User: What surface does the binder cover on this target, a HEPN domain-containing protein?

Target: MTEDNRRRNLTLELKRSDESWLAAVNLRGLNLNADAVSRAYYAMVHMARAVLLTEGLEARTHSGVATLLNLHFVRAGRLPSSAPRALTQLQGEREAADDDASAIYSQEDVEDIFARALESCQTCRTLLAQDGWLD

Starting binder: MVESLDELIDKLMKLEKESLKFAKMETEAKREYYKHMRIASLLVMQIRVASKEEKEELLKELQNVIKKQEEDIEEMKKEA

This is the structural model for those sequences.
Amino acid sequence: MTEDNRRRNLTLELKRSDESWLAAVNLRGLNLNADAVSRAYYAMVHMARAVLLTEGLEARTHSGVATLLNLHFVRAGRLPSSAPRALTQLQGEREAADDDASAIYSQEDVEDIFARALESCQTCRTLLAQDGWLD
Amino acid sequence: MVESLDELIDKLMKLEKESLKFAKMETEAKREYYKHMRIASLLVMQIRVASKEEKEELLKELQNVIKKQEEDIEEMKKEA
Repeated sequence: MTEDNRRRNLTLELKRSDESWLAAVNLRGLNLNADAVSRAYYAMVHMARAVLLTEGLEARTHSGVATLLNLHFVRAGRLPSSAPRALTQLQGEREAADDDASAIYSQEDVEDIFARALESCQTCRTLLAQDGWLD
Repeated sequence: MVESLDELIDKLMKLEKESLKFAKMETEAKREYYKHMRIASLLVMQIRVASKEEKEELLKELQNVIKKQEEDIEEMKKEA
């Protein structure tokens, strides 16, 4: 992958992450909690992919994204373990939100999910800014 | 001086994190906050496709909406 292609792909992942996060917040404001949880999860996935691209890394699966973050960023001391952990924890919540019509999200569940997703995304954005990938 | 889009998105994320402290409230300030978040989201999308000439004005508009959201958060604090 060329340097130019890596930068373009990273920018696209960031755009997708920001859009998903904004959708999640607005859906939460409308009390559409299952949709909001789904969008929050995808915001984290896209953000994590952007982080991986800073090192030219890619994964085909969402679990592979968490694994690579652990191996190349958490073990190196560049991200806290909470960042890939949020991905793994919320993957189950996203699956329930998308596939289980009987799933009910209390206000407390949504608040916890959003807090974890926001923290993970913000931690990743801080890394990207420090490394010169944000304006 | 106008902040970049990335800086303004970071501010929006910080505001949402703060708003979670008031998640159980059902007040006019909370409703206004999400109304402004919807407007902010539309502005983010517009800025990404804007011409260079339009972009500065749209960034100023987004800054103004974020300022209103900060006021909404302060109002929620008074009601807590």

Expert: The binder's two helices lie across a mostly helical surface. Target W21, L22, V25, F114 and L118 offer nonpolar patches, bordered by charged residues such as D18, E19, R28 and R125. Every structure and binding outcome here is predicted by computation, and none is measured.

User: What happens in the first trial, V to G at position 44 in the binder's second helix?

Expert: Predicted affinity falls. Binder V44 rests against target L22, whereas glycine makes no lasting contact. Removing the side chain probably uncovers that nonpolar patch, and glycine may also loosen the helix. V44 stays.

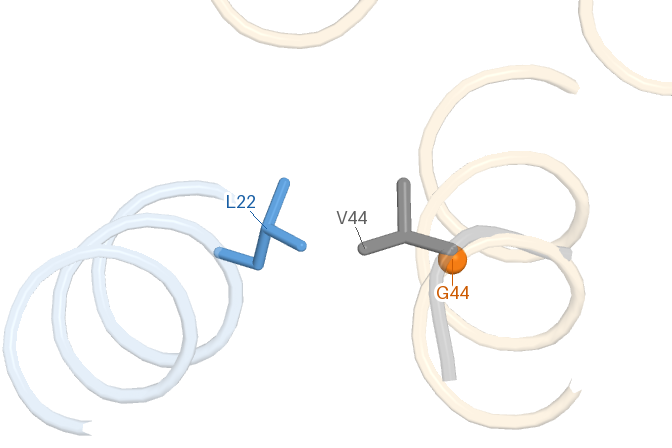
V to G at position 44 beside target L22, with old side chains gray, new ones orange and target residues blue. Only one of the repeated predictions is pictured each time, with dashes for its possible hydrogen bonds; the description keeps to bonds found in a majority of the models.

User: What about D to H at position 6, in the first helix, with M to K at position 45, in the second?

Expert: The predicted effect is positive, and the pair becomes the running best. Binder D6 sits near the like charges of target D18 and D135. Histidine removes that repulsion and keeps the contacts with target R125 and L134, though a hydrogen bond to D135 goes. Binder K45 lacks methionine's steady contact with target E19. Charge relief is a plausible cause, but neither replacement is tested alone.

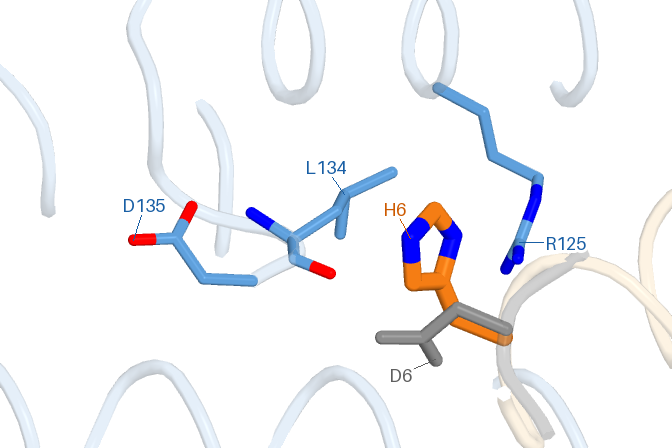
D to H at position 6, with target R125, L134 and D135.

User: And I to E at position 9, in the first helix?

Expert: Predicted affinity falls sharply, and no reliable bound arrangement emerges. Binder I9 lies against target D18, so glutamate would put one acid beside another while giving up nonpolar bulk. That may explain the loss, and I9 is retained.

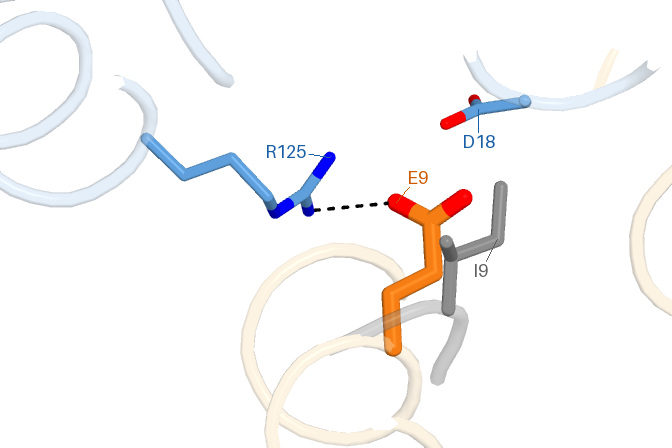
I to E at position 9, with target D18 and R125.

User: How does E to M at position 16, further along that helix, fare?

Expert: It is a poorer predicted binder, so E16 stays. The glutamate touches target W21 and V25 and forms a salt bridge with R28. Methionine reaches target V25 and L118 but cannot pair with the arginine, which suggests that nonpolar contact is no substitute here.

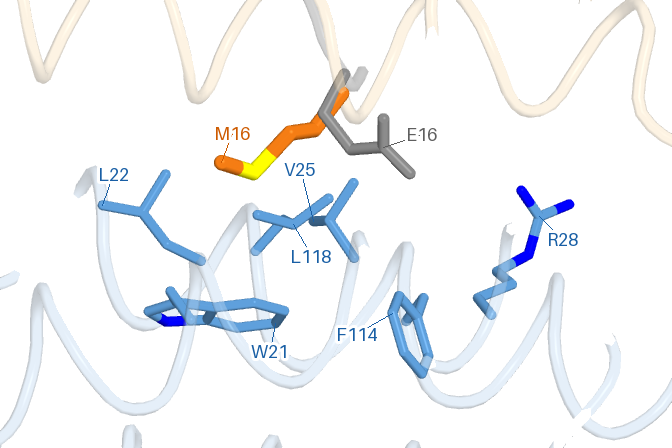
E to M at position 16, with target W21, V25, R28 and L118.

User: Suppose M to F at position 13 comes with M to N at position 37.

Expert: Predicted affinity rises, and both enter the running best. In the first helix, F13 occupies much of methionine's site among target W21, C121, Q122 and R125. In the second, N37 keeps the contact with target V25 and adds hydrogen bonds to N26 and the backbone of L22. Either the flat ring or the polar amide could help.

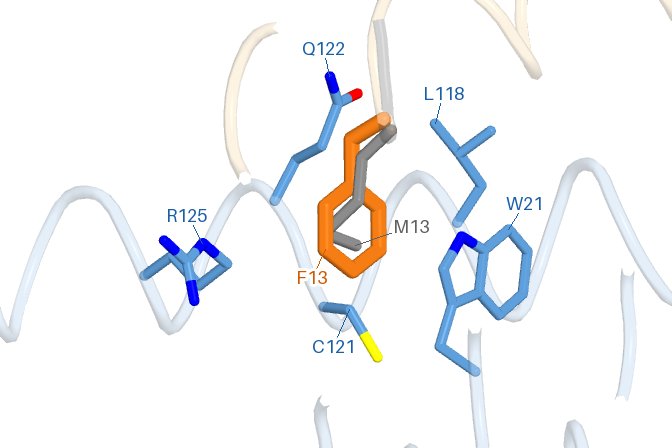
M to F at position 13, with target W21, L118, C121, Q122 and R125.

User: What does K to V at position 17, in the first helix, do?

Expert: The predicted effect is strongly negative, and K17 stays. Lysine lies against target L118, while valine meets F114 and A115 instead, and binder H6 and I9 lose contact with target R125. The helix seems to shift, perhaps because a short, branched side chain cannot replace lysine's long stem.

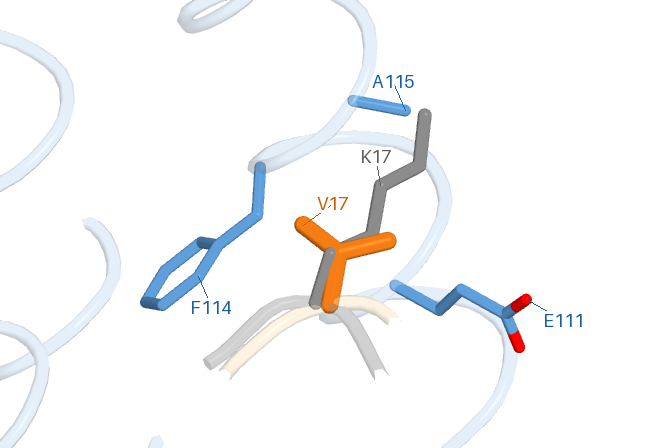
K to V at position 17, with the old binder overlaid on the new pose near target E111, F114 and A115.

User: And A to L at position 23, in the binder's loop?

Expert: This is a better predicted binder and becomes the running best. Alanine touches only target E111, whereas leucine also reaches R28 and V110. The added nonpolar surface apparently outweighs the hydrogen bonds lost from binder S19 and S41.

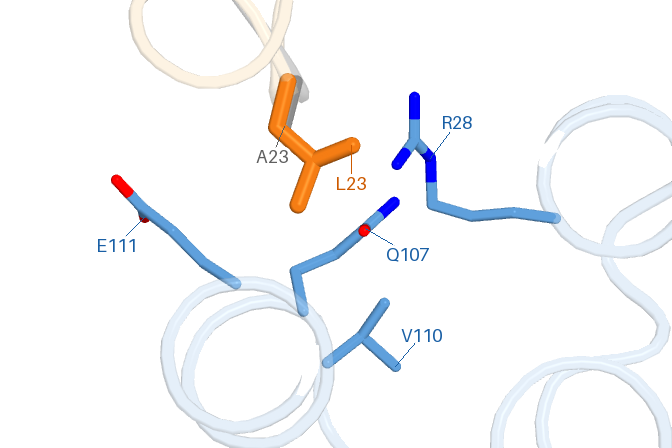
A to L at position 23, with target R28, Q107, V110 and E111.

User: What comes of R to Q at position 38, in the second helix?

Expert: Predicted affinity is essentially unchanged, so R38 remains. Both residues make a backbone hydrogen bond with target N26, which probably depends little on the side chain.

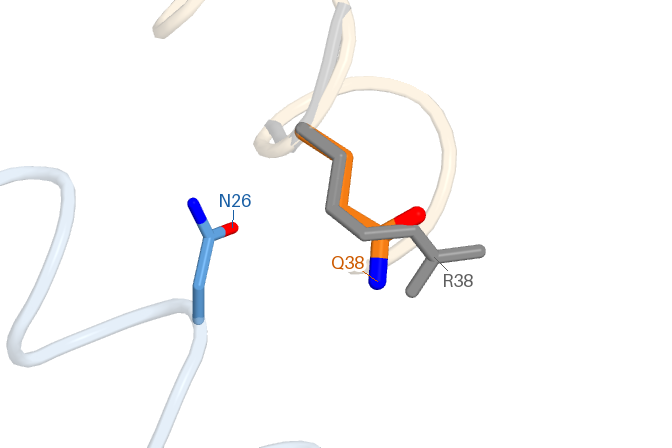
R to Q at position 38, beside target N26.

User: How about E to K at position 16 with L to R at position 20?

Expert: The result is a far poorer predicted binder with no dependable placement, and both are dropped. Lysine would face target R28 with a like charge, replacing a salt bridge. Arginine would bring charge to where binder L20 covers target F114 and A115. Either could be responsible.

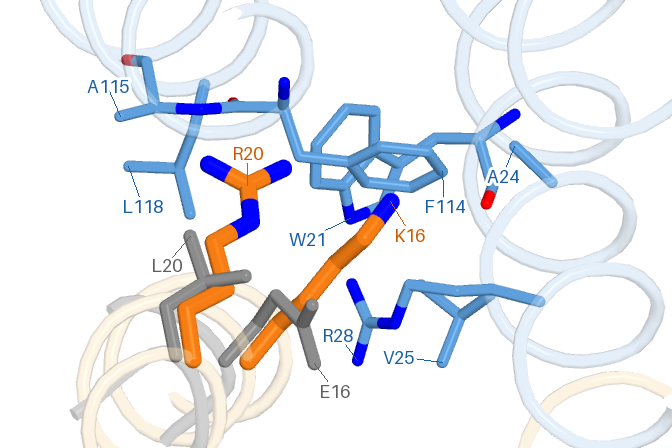
E to K at position 16 and L to R at position 20, overlaid on the earlier pose near target R28, F114 and A115.

User: What of K to I at position 17 with Y to T at position 34?

Expert: Predicted affinity falls steeply, and neither is kept. Binder Y34, in the second helix, covers target V25 and G29 and hydrogen-bonds to R28, while threonine only grazes N26 and G29. Isoleucine keeps target L118 and adds Q122, but it branches near the backbone as valine does, so both replacements may contribute.

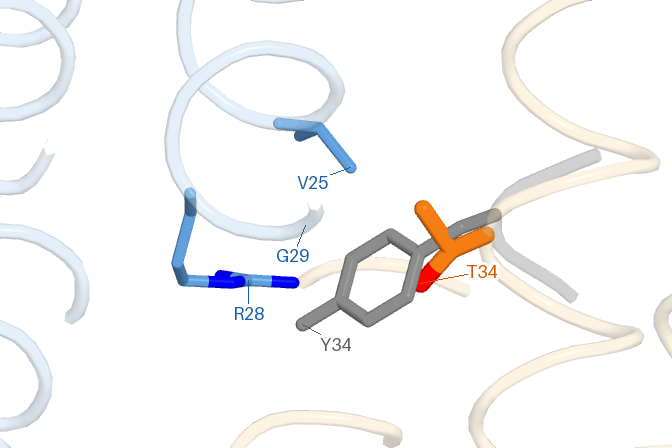
Y to T at position 34, with target V25, R28 and G29.

User: And R to Y at position 48, in the second helix?

Expert: The predicted effect is positive, so Y48 joins the running best. Arginine touches target K15 and forms a salt bridge with D18. Tyrosine lies against both and hydrogen-bonds to D18. It may benefit from keeping a polar link without placing positive charge beside the target's lysine.

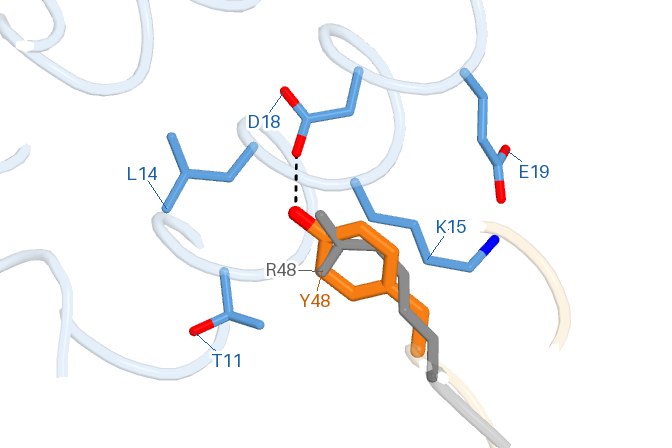
R to Y at position 48, with target K15, D18 and E19.

User: What follows from F to Y at position 13 with K to R at position 45?

Expert: The predicted effect is neutral, and neither is adopted. Binder Y13 meets the same target residues as phenylalanine. Binder K45 now touches target E19, and arginine adds a salt bridge there without evident benefit.

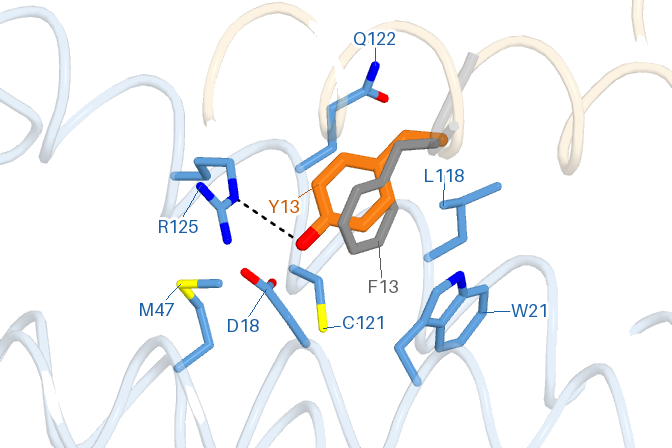
F to Y at position 13, with target W21, C121, Q122 and R125.

User: And K to R at position 45 alone?

Expert: Predicted affinity holds level, so K45 stays. The salt bridge with target E19 forms again, perhaps too exposed to water to matter. This suggests that the tyrosine at binder position 13 is roughly neutral too.

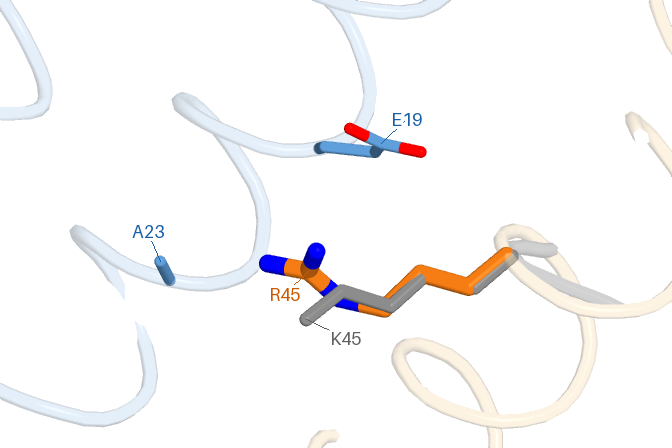
K to R at position 45, with target E19 and A23.

User: What about E to Y at position 16 with Y to R at position 34?

Expert: That makes a much poorer predicted binder, and both are discarded. Binder Y16 adds contact with target F114 but trades the R28 salt bridge for a hydrogen bond. Binder R34 keeps only target G29, losing V25 and R28. Weakening both links to that arginine is a possible cause.

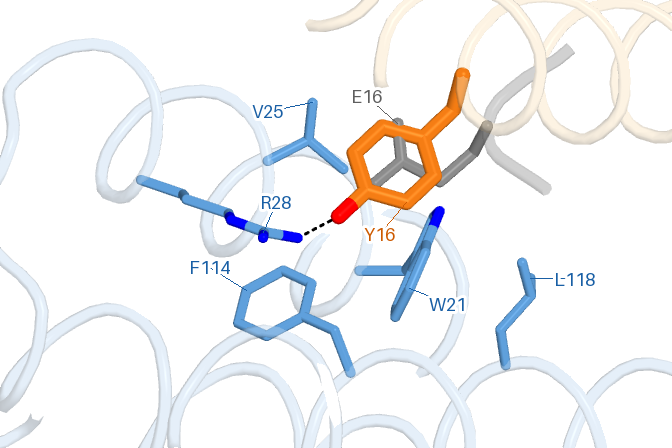
E to Y at position 16, with target W21, V25, R28, F114 and L118.

User: And E to Y at position 16 with Y to F at position 48?

Expert: The predicted effect is heavily negative, leaving the running best unchanged. Binder Y16 again forfeits the salt bridge, and binder L20 loses target F114 and A115, possibly crowded out by the ring. Binder F48 lacks the hydroxyl that bonds to target D18. The loss cannot be assigned to just one replacement.

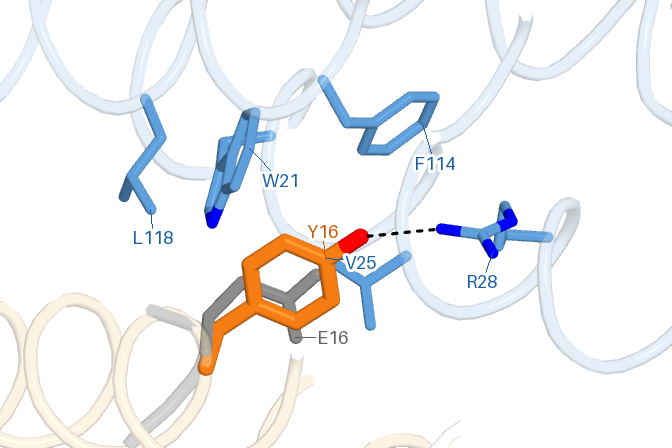
E to Y at position 16, among target W21, V25, R28, F114 and L118.

User: How does K to S at position 14, in the first helix, turn out?

Expert: Predicted affinity hardly moves, and K14 remains. Both side chains only brush target Q122, so little seems to be at stake.

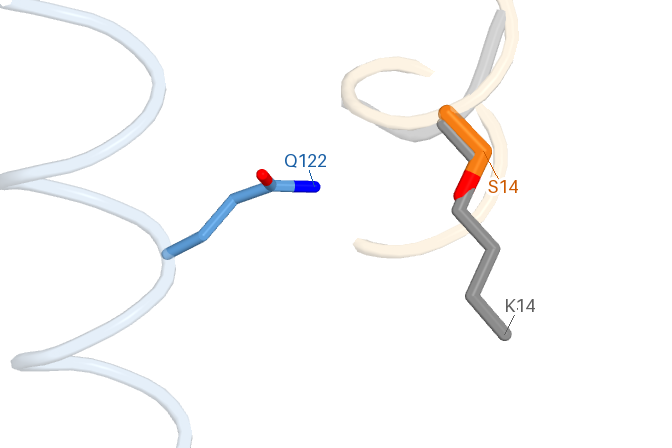
K to S at position 14, near target Q122.

User: And N to M at position 37, restoring the starting residue?

Expert: Predicted affinity falls, so N37 stays. Methionine still touches target V25 but loses the hydrogen bonds to N26 and the L22 backbone. This trial shows asparagine contributing in its own right, probably through those bonds.

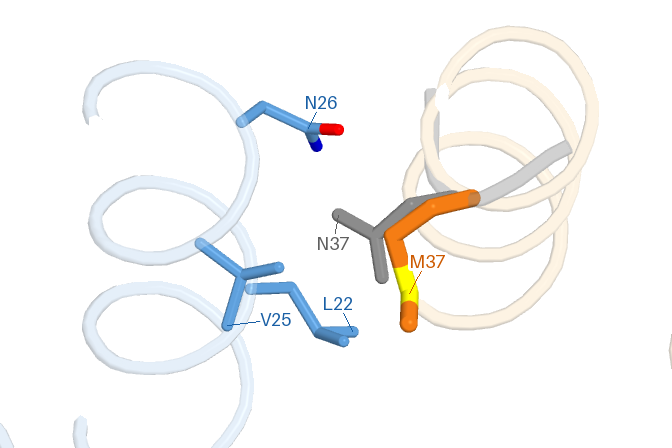
N to M at position 37, with target L22, V25 and N26.

User: Which design is best overall, and what does this target want?

Expert: The best carries H6, F13, L23, N37, K45 and Y48. It is a far better predicted binder than the start, with a confidently modelled interface.

Final binder: MVESLHELIDKLFKLEKESLKFLKMETEAKREYYKHNRIASLLVKQIYVASKEEKEELLKELQNVIKKQEEDIEEMKKEA

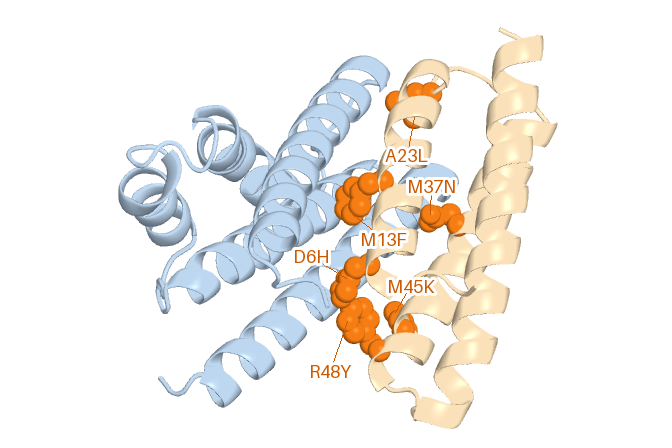
The final complex, with the target pale blue, the binder pale orange and side chains that differ from the start as orange spheres.

The predictions favor nonpolar side chains at binder positions 9, 23 and 44, and an acid at 16 facing target R28. They also favor long, unbranched lysine at 17, asparagine at 37 beside target N26, and tyrosine at 48 beside target D18. Replacements tested only in pairs give weaker support for histidine at binder position 6, an aromatic ring at 13, leucine at 20 and tyrosine at 34. Positions 14, 38 and 45 tolerate the alternatives tried. The predictions argue against placing acids near target D18, breaking the salt bridge to R28, putting valine at binder position 17 or uncovering target L22.